Shaping a nanobody against a Sphingomonas PqqD family protein

The starting design is a nanobody of 124 residues, modelled with its CDR1 and CDR3 loops lying across the helices and strands of a PqqD family protein from Sphingomonas. Each chain is numbered sequentially, without an antibody numbering scheme.

Target: MPAAMASIRYVRAKELLEAKLGDELVALDVEGGHCFGFNAVAADIWQLLDRPIAFDALHHALTGQYEVDADECRAELRSCLADLEAQGLVRIVSGDG

Starting binder: QVQLVESVGGLVQPGDSLRLSCAASGPTLSISVMAWFRQVPGKEREFVSHISSSGSTNYADSVEGRFTISRDSAKRTVYLQMNTLAPEDTAAYYCAAAHVYGLDGVGADGFHSWGQGTLVTVSS

The binder's CDR1 gathers around target Asn39 and Glu76, while CDR2 hydrogen-bonds to target Glu24. CDR3 pairs its backbone with target Cys35 and Gly37 and sets a valine against target Phe36 and Phe38. All structures and binding outcomes here are predictions, with no measured affinity behind them. Mutations are always in the binder, and each design is built on and compared with the current lead, initially this one.

Would Val100Asp/Gly110Asp make the binder better? Val100 rests against target Phe36, Phe38, Leu84 and Leu89, and the backbones at both positions hydrogen-bond to target Gln87. Probably not; it looks far worse, and no reliable binding pose emerges. Burying a carboxylate among oily side chains is a likely cost, though Asp110 may contribute.

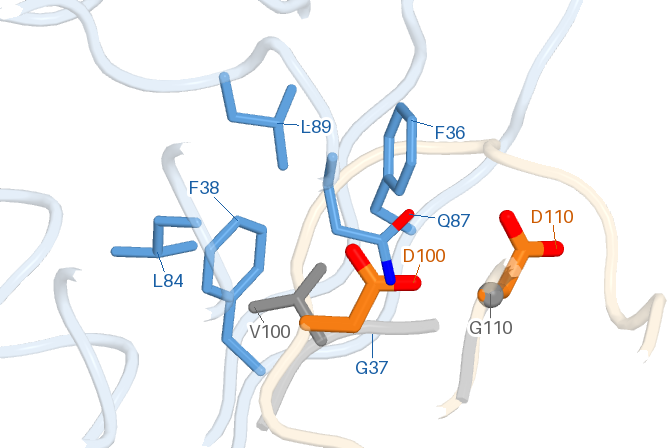
Val100Asp/Gly110Asp laid onto the earlier pose near target Phe36, Phe38 and Gln87, with old side chains gray, new ones orange and target residues blue. Here and below, any dashes link polar atoms that lie close in one sampled model; only those that persist from model to model count as bonds in the text.

Would ordering Pro27Arg/Leu103Tyr give you a better binder? Pro27 touches target Ala75, Glu76 and Ser79; Leu103 touches target Val26, Cys35 and Phe36. No, the prediction is a much worse one, with an uncertain placement. Trading a compact, rigid proline for a long, charged arginine could unsettle CDR1, but the two mutations cannot be separated here.

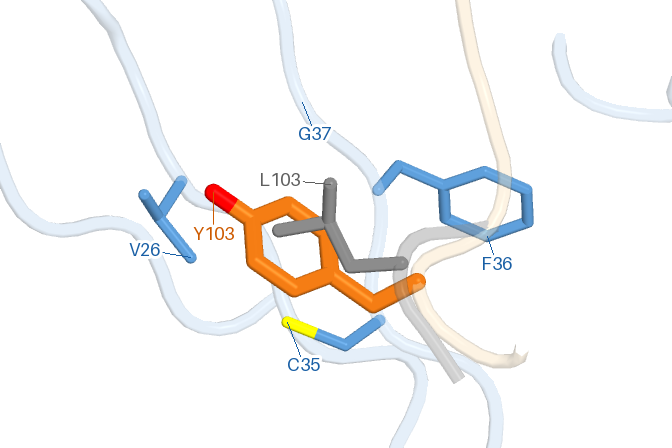
Leu103Tyr beside target Val26, Cys35 and Phe36.

Does Gly102Val/Leu103Phe improve complementarity? Gly102 only grazes target Cys35 and Phe36, next to Leu103 and its backbone bond to target Cys35. Yes, predicted binding improves greatly, and this becomes the current lead. Val102 now leans on target Phe36, and Phe103 keeps the leucine's contacts. Fuller nonpolar coverage of the strand plausibly outweighs the hydrogen bonds lost from the binder's His99 and Val100 to target Asp83 and Gln87.

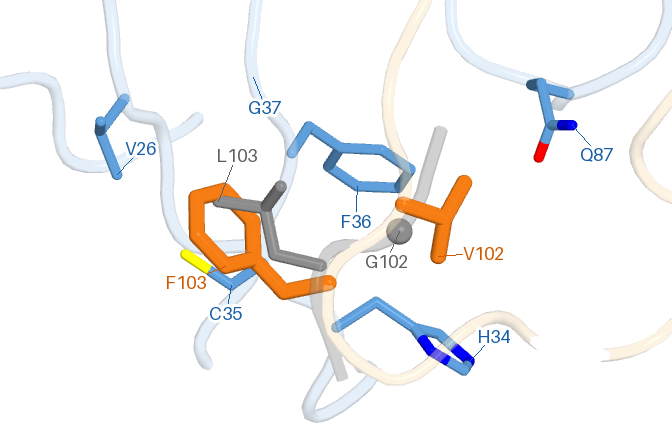
Gly102Val/Leu103Phe along target Val26, Cys35 and Phe36.

Could Ser32Asp/Ser53Arg cost the binder some grip? Ser32 touches target Phe38 and bonds to the target's Asn39 backbone; Ser53 bonds to target Glu24 and touches Asn39. Yes, the predicted grip loosens sharply, leaving no dependable pose. Arginine might seem a natural partner for target Glu24, but the pair also brings a negative charge near that glutamate and may crowd a space suited to serines.

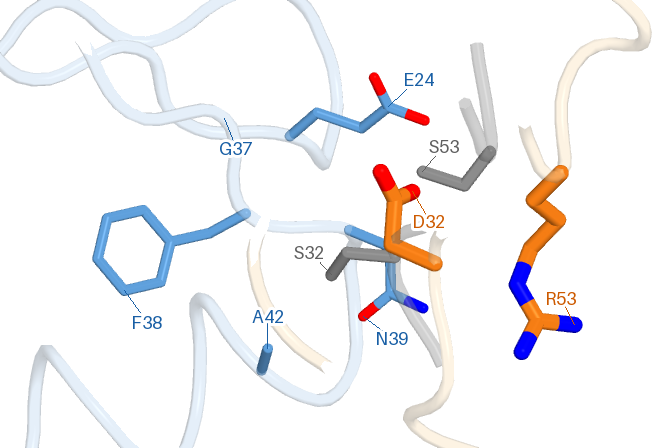
Ser32Asp/Ser53Arg near target Glu24, Phe38 and Asn39.

Is Ser30Gln/Ile31Glu an improvement? Ser30 nestles among target Val41, Ala42 and Cys80 and bonds to target Glu76 through both backbone and side chain. Ile31 offers a backbone bond to target Asn39. Probably not; it looks much worse, and the binder finds no convincing position. Glutamine may be too long for the serine's niche, and the added charge may suit this acidic face poorly.

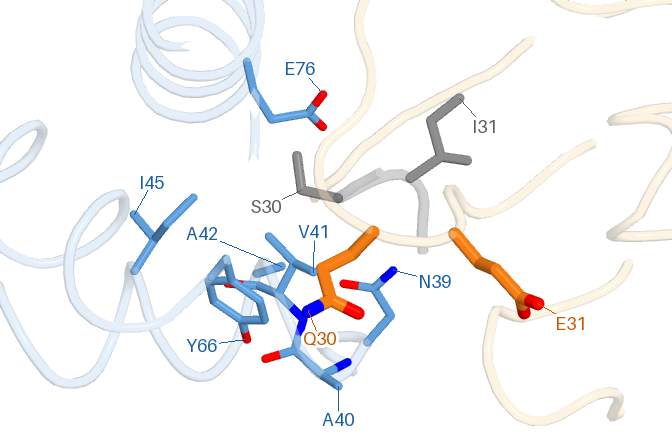
Ser30Gln/Ile31Glu laid onto the earlier pose near target Asn39, Val41, Ala42 and Glu76.

Would Ile31Thr/Tyr101Ile be worth ordering over the current lead? Ile31 holds target Asn39 by its backbone, and Tyr101 lies against target Gly37, bonded backbone to backbone. No, expect a far worse binder, whose pose is unresolved. Either new residue could in principle make the same backbone bonds, so the contacts do not explain this; altered loop shape is one possibility.

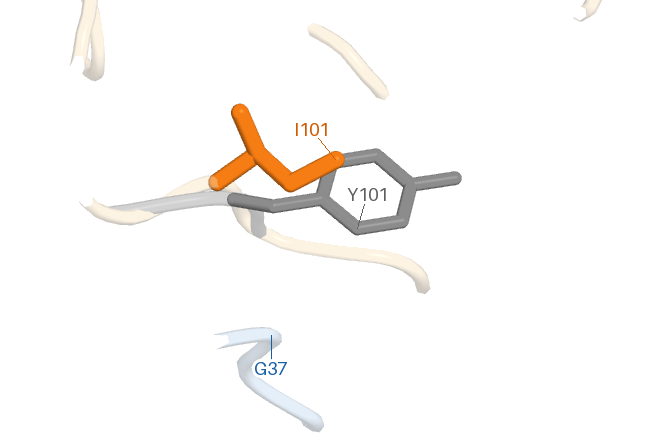
Tyr101Ile next to target Gly37.

Does Ile31Glu/Gly110Gln fit the target better? Ile31 makes its backbone bond to target Asn39, while Gly110 scarcely reaches target Gln87. No, computed binding worsens greatly. Glu31 keeps the bond and Gln110 meets target Gln87, but the binder's Pro27 slides toward target Glu72 and its Thr28 lets go of target Glu76. The shift suggests that Ile31 helps shape CDR1, though it has not been changed alone.

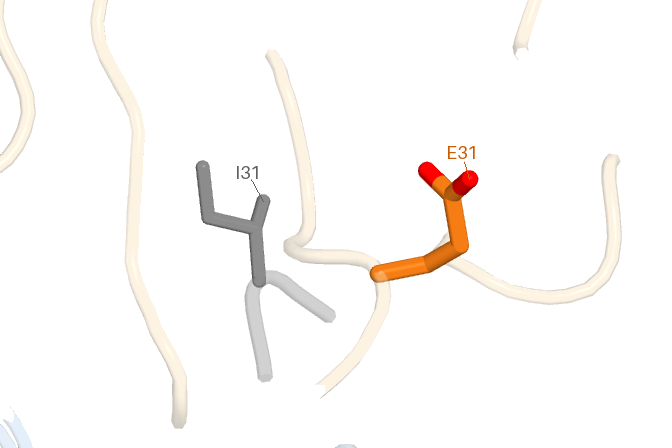
Ile31Glu with the old binder laid onto the new pose, and no target residue close enough to draw.

Could Tyr101Asn/Phe103Tyr weaken the hold? Tyr101 pairs with target Gly37, and Phe103 pairs with target Cys35 while touching Val26 and Phe36. No, the predicted hold stays about the same, and the current lead is kept. Both backbone pairings survive, and Tyr103 gives up target Val26 while bonding to target Glu24. Position 101 apparently does not need a ring. Tolerance of Tyr103 also casts suspicion on Pro27Arg in the earlier pair, although the neighboring residues differed there.

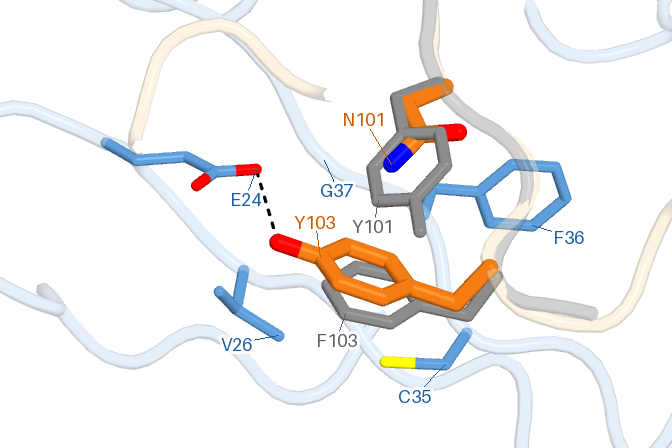
Tyr101Asn/Phe103Tyr beside target Glu24, Cys35, Phe36 and Gly37.

Would Leu29Tyr/Ser53Gly improve the binder? Leu29 touches target Glu76 and makes backbone bonds to it and to target Asn39; Ser53 bonds to target Glu24. Probably not; it looks worse. Tyr29 keeps those backbone bonds and reaches target Val41, but Gly53 nearly loses contact. The binder's Ser54 takes over bonding to target Glu24, perhaps an incomplete substitute, and the bulkier ring may carry its own cost.

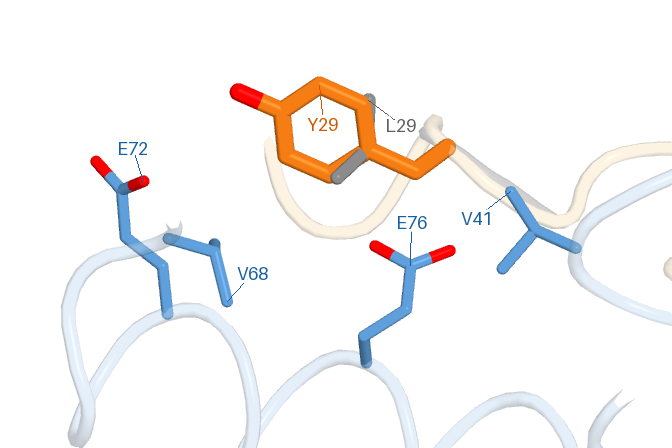
Leu29Tyr near target Val41, Val68 and Glu76.

Would an order for Ser32Arg/Tyr101Glu bring a better binder? Ser32 meets target Phe38 and Asn39, and Tyr101 meets target Gly37. No, it is predicted to bring a worse one. Arg32 forms a salt bridge with target Glu24 and Glu101 keeps the strand pairing, yet the serine's bond to target Asn39 disappears. An exposed salt bridge often gains little over contact with water, and may not repay that loss.

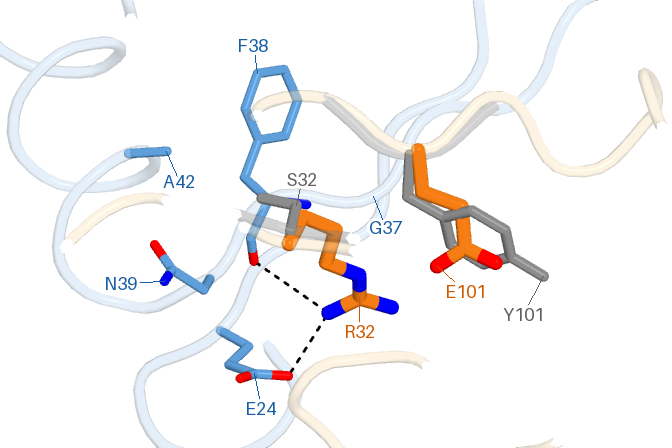
Ser32Arg/Tyr101Glu near target Glu24, Gly37, Phe38 and Asn39.

Does His99Ile/Val100Trp make a closer match to the target? His99 lies along target Ser79, Cys80 and Asp83, bonding to the serine and, by its backbone, the aspartate. Val100 touches target Phe36, Phe38 and Gln87. No, predicted binding falls steeply. Ile99 makes neither bond, and although Trp100 reaches target Leu89, the binder's Ser30 loses its bonds to target Glu76. Extra hydrophobic bulk seems a poor trade for these polar anchors.

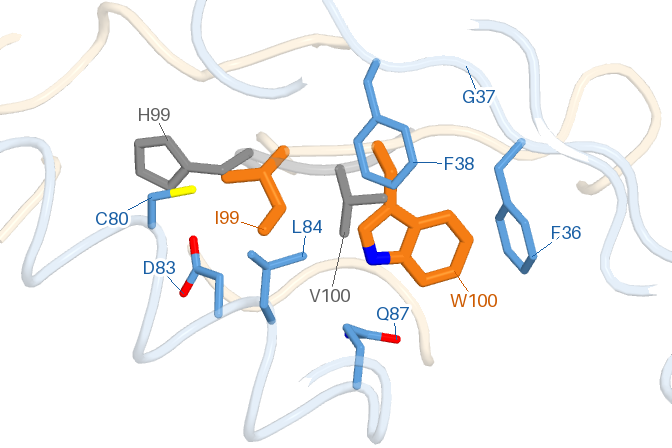
His99Ile/Val100Trp among target Phe36, Phe38, Cys80 and Asp83.

Might Leu29Lys/His99Ile loosen the grip? Leu29 sits against target Glu76, and His99 bonds to target Ser79 and Asp83. Yes, the modelled grip is far weaker. Lys29 gains a salt bridge to target Glu72, but Ile99 cannot bond to target Ser79, and the binder's Ser30 loses its side-chain bond to target Glu76. Both Ile99 designs share these losses, hinting that histidine supports the neighboring loop too.

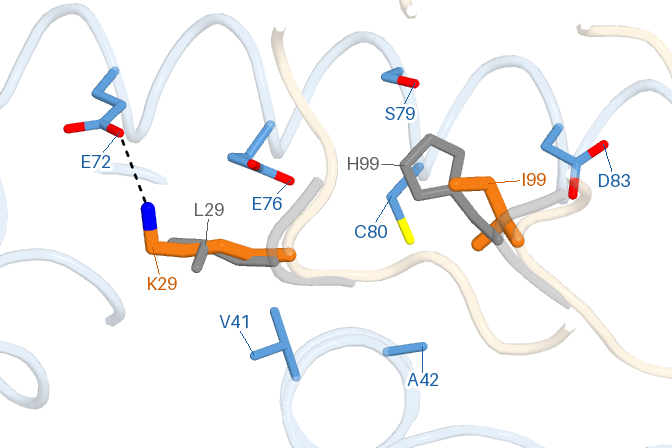
Leu29Lys/His99Ile near target Glu72, Glu76, Ser79 and Asp83.

Would Thr28Val/Ser32Met make for a better binder? Thr28 bonds to target Glu76 through its backbone, and Ser32 to the target's Asn39 backbone through its hydroxyl. Probably not; it looks far worse. Val28 preserves its bond, while Met32 spreads over target Glu24, Gly37, Phe38 and Asn39 without replacing the serine's. Wider contact seems not to compensate, although the threonine's hydroxyl may also be missed.

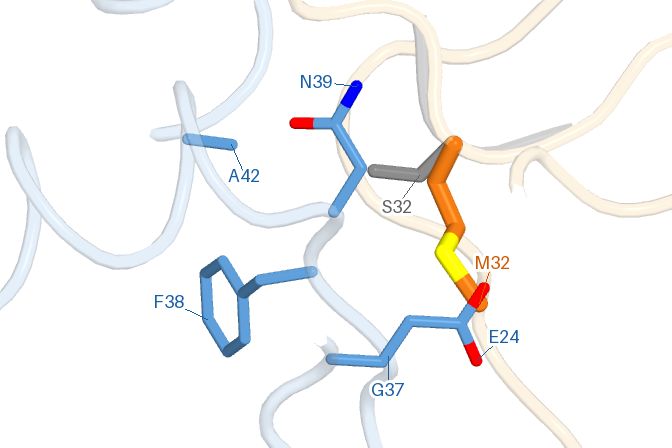
Ser32Met beside target Glu24, Gly37, Phe38 and Asn39.

Would ordering Gly110Tyr/His112Ser get you further? Gly110 hardly touches target Gln87, and His112 rests on target Ala86. Yes, it gives a better predicted binder, which becomes the current lead with Val102 and Phe103 retained. Ser112 hydrogen-bonds to target Asp83, which the binder's Val100 now also touches, while Tyr110 only brushes target His34 and Gln87. A short hydroxyl suits a carboxylate, but the tyrosine could also help by steadying the loop.

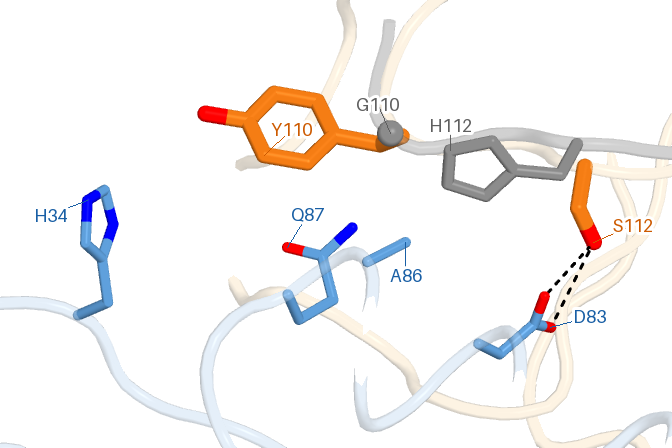
Gly110Tyr/His112Ser near target His34, Asp83, Ala86 and Gln87.

Does Leu29Tyr/Ile31Asn improve the fit? Leu29 now touches target Val41 as well as Glu76, with backbone bonds to Glu76 and Asn39; Ile31 also bonds to target Asn39. No, computed binding is much poorer. Tyr29 reaches target Tyr66 and Val68, but the backbone bonds at both positions vanish, as does the one from the binder's Thr28. Tyr29 kept its bonds when Ile31 was present, so losing the isoleucine may be what displaces the loop.

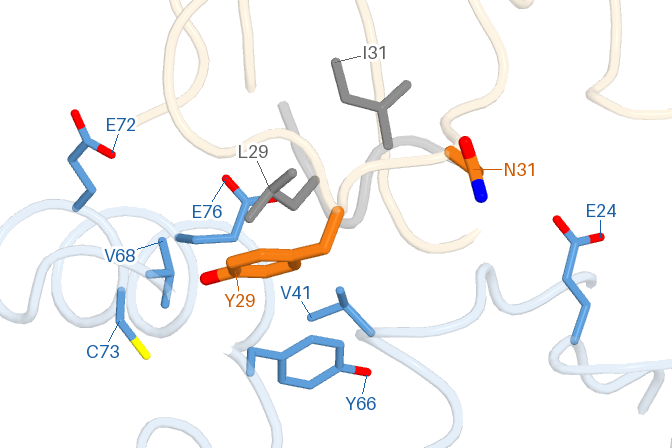
Leu29Tyr/Ile31Asn near target Val41, Tyr66, Val68 and Glu76.

Could Pro27Thr/Asp109Trp cost some of the hold? Pro27 rests on the target helix at Ala75, Glu76 and Ser79, and Asp109 is only just within reach of target Gln87. Yes, the expected hold weakens greatly. Thr27 moves toward target Val68 and Glu72, the binder's Thr28 loses its bond to target Glu76, and Trp109 finds no lasting partner. Proline's rigidity may be what keeps CDR1 aligned.

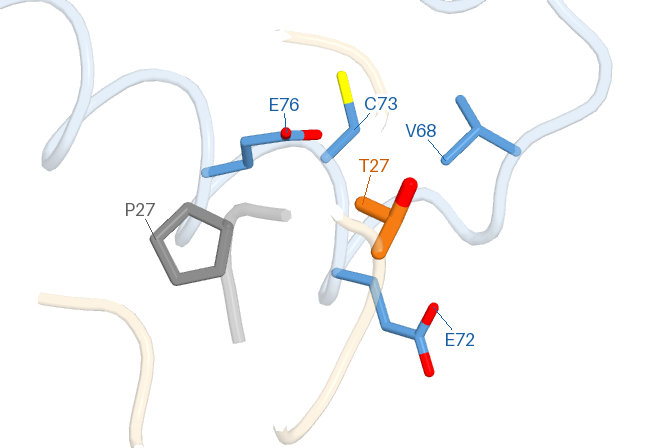
Pro27Thr near target Val68, Glu72 and Glu76, with the old binder laid onto the new pose.

Is the binder better with Thr28Lys/Leu29Asp? Both original residues make backbone bonds to target Glu76, and Leu29 also touches target Val41. Probably not; it looks worse. Lys28 lies against target Val41 and Tyr66, Asp29 sits close to target Glu76, and both bonds to that glutamate are gone. Repulsion between the carboxylates is a likely contributor.

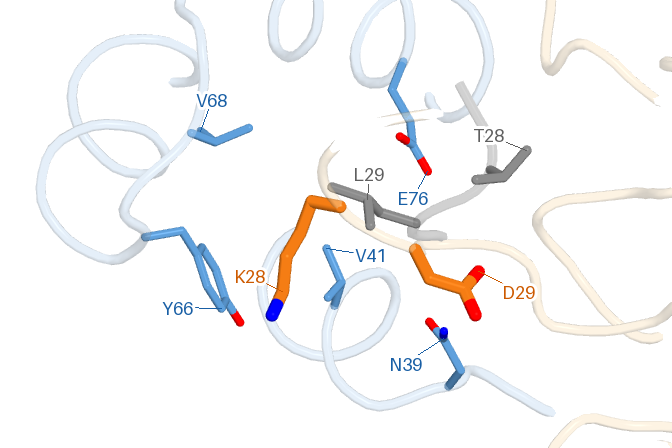
Thr28Lys/Leu29Asp near target Val41, Tyr66 and Glu76.

Would Ser30His/Val102Met be a better binder to order? Ser30 bonds to target Glu76 from its niche by Val41, Ala42 and Cys80, and Val102 leans on target Phe36. No, it is predicted to be far worse. His30 still bonds to target Glu76 but leaves Val41 and Ala42. Met102 adds target His34, while the binder's Val100 slips from target Asp83 and Gln87. Either larger side chain may spoil a snug fit.

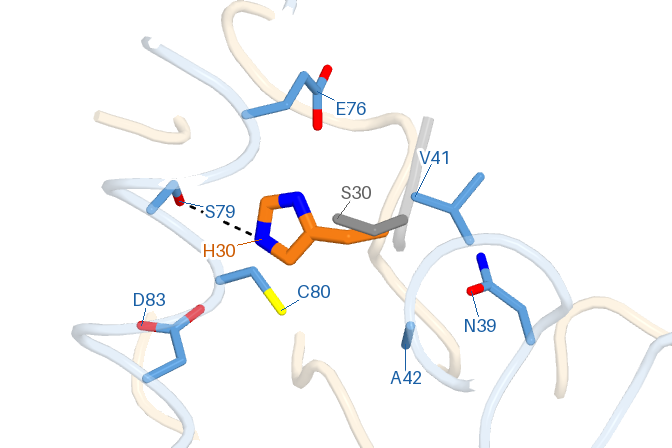
Ser30His among target Val41, Ala42, Glu76 and Cys80.

Does Ser54Gly/Val102Pro improve complementarity? Ser54 skims target Leu21 and Glu24, and Val102 contacts target Phe36. No, predicted binding drops markedly. Gly54 gains a backbone bond to target Glu24 and Pro102 touches target His34 and Phe36, but the binder's Val100 again leaves target Asp83 and Gln87. Gains accompany the losses, so the contacts explain little; proline may constrain the backbone unfavorably beside the strand pairing.

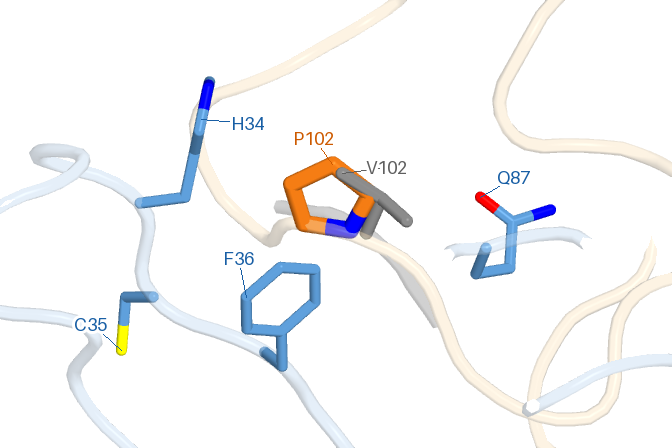
Val102Pro beside target His34 and Phe36.

The best design overall carries Gly102Val/Leu103Phe/Gly110Tyr/His112Ser. It is predicted to bind far better than the start, with a confidently modelled interface.

Final binder: QVQLVESVGGLVQPGDSLRLSCAASGPTLSISVMAWFRQVPGKEREFVSHISSSGSTNYADSVEGRFTISRDSAKRTVYLQMNTLAPEDTAAYYCAAAHVYVFDGVGADYFSSWGQGTLVTVSS

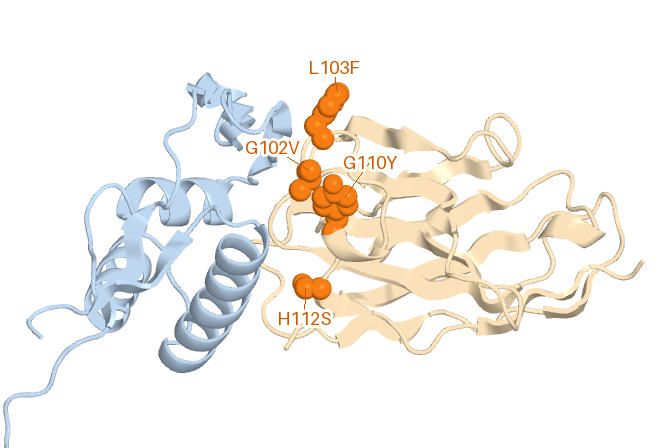
The final complex, with the target pale blue, the binder pale orange and side chains that differ from the start as orange spheres.

The predictions favor leaving the binder's CDR1 intact around target Asn39 and Glu76: rigid Pro27, the backbone bonds of Thr28, nonpolar Leu29 and Ile31, and small hydroxyl side chains at 30 and 32. They also favor keeping Ser53 for target Glu24. Since all mutations came in pairs, each single preference is an inference.

In the binder's CDR3, they favor histidine at 99 for target Ser79, compact hydrophobic valines at 100 and 102 against target Phe36, and backbone pairing from 101 and 103 to target Gly37 and Cys35. Position 101 appears to accept tyrosine or asparagine, and 103 an aromatic ring. Serine at 112, bonding to target Asp83, is favored together with tyrosine at 110. They disfavor acids near target Glu76 or the phenylalanine patch, bulk in the serine niches, and salt bridges or extra surface contact bought at the cost of existing hydrogen bonds.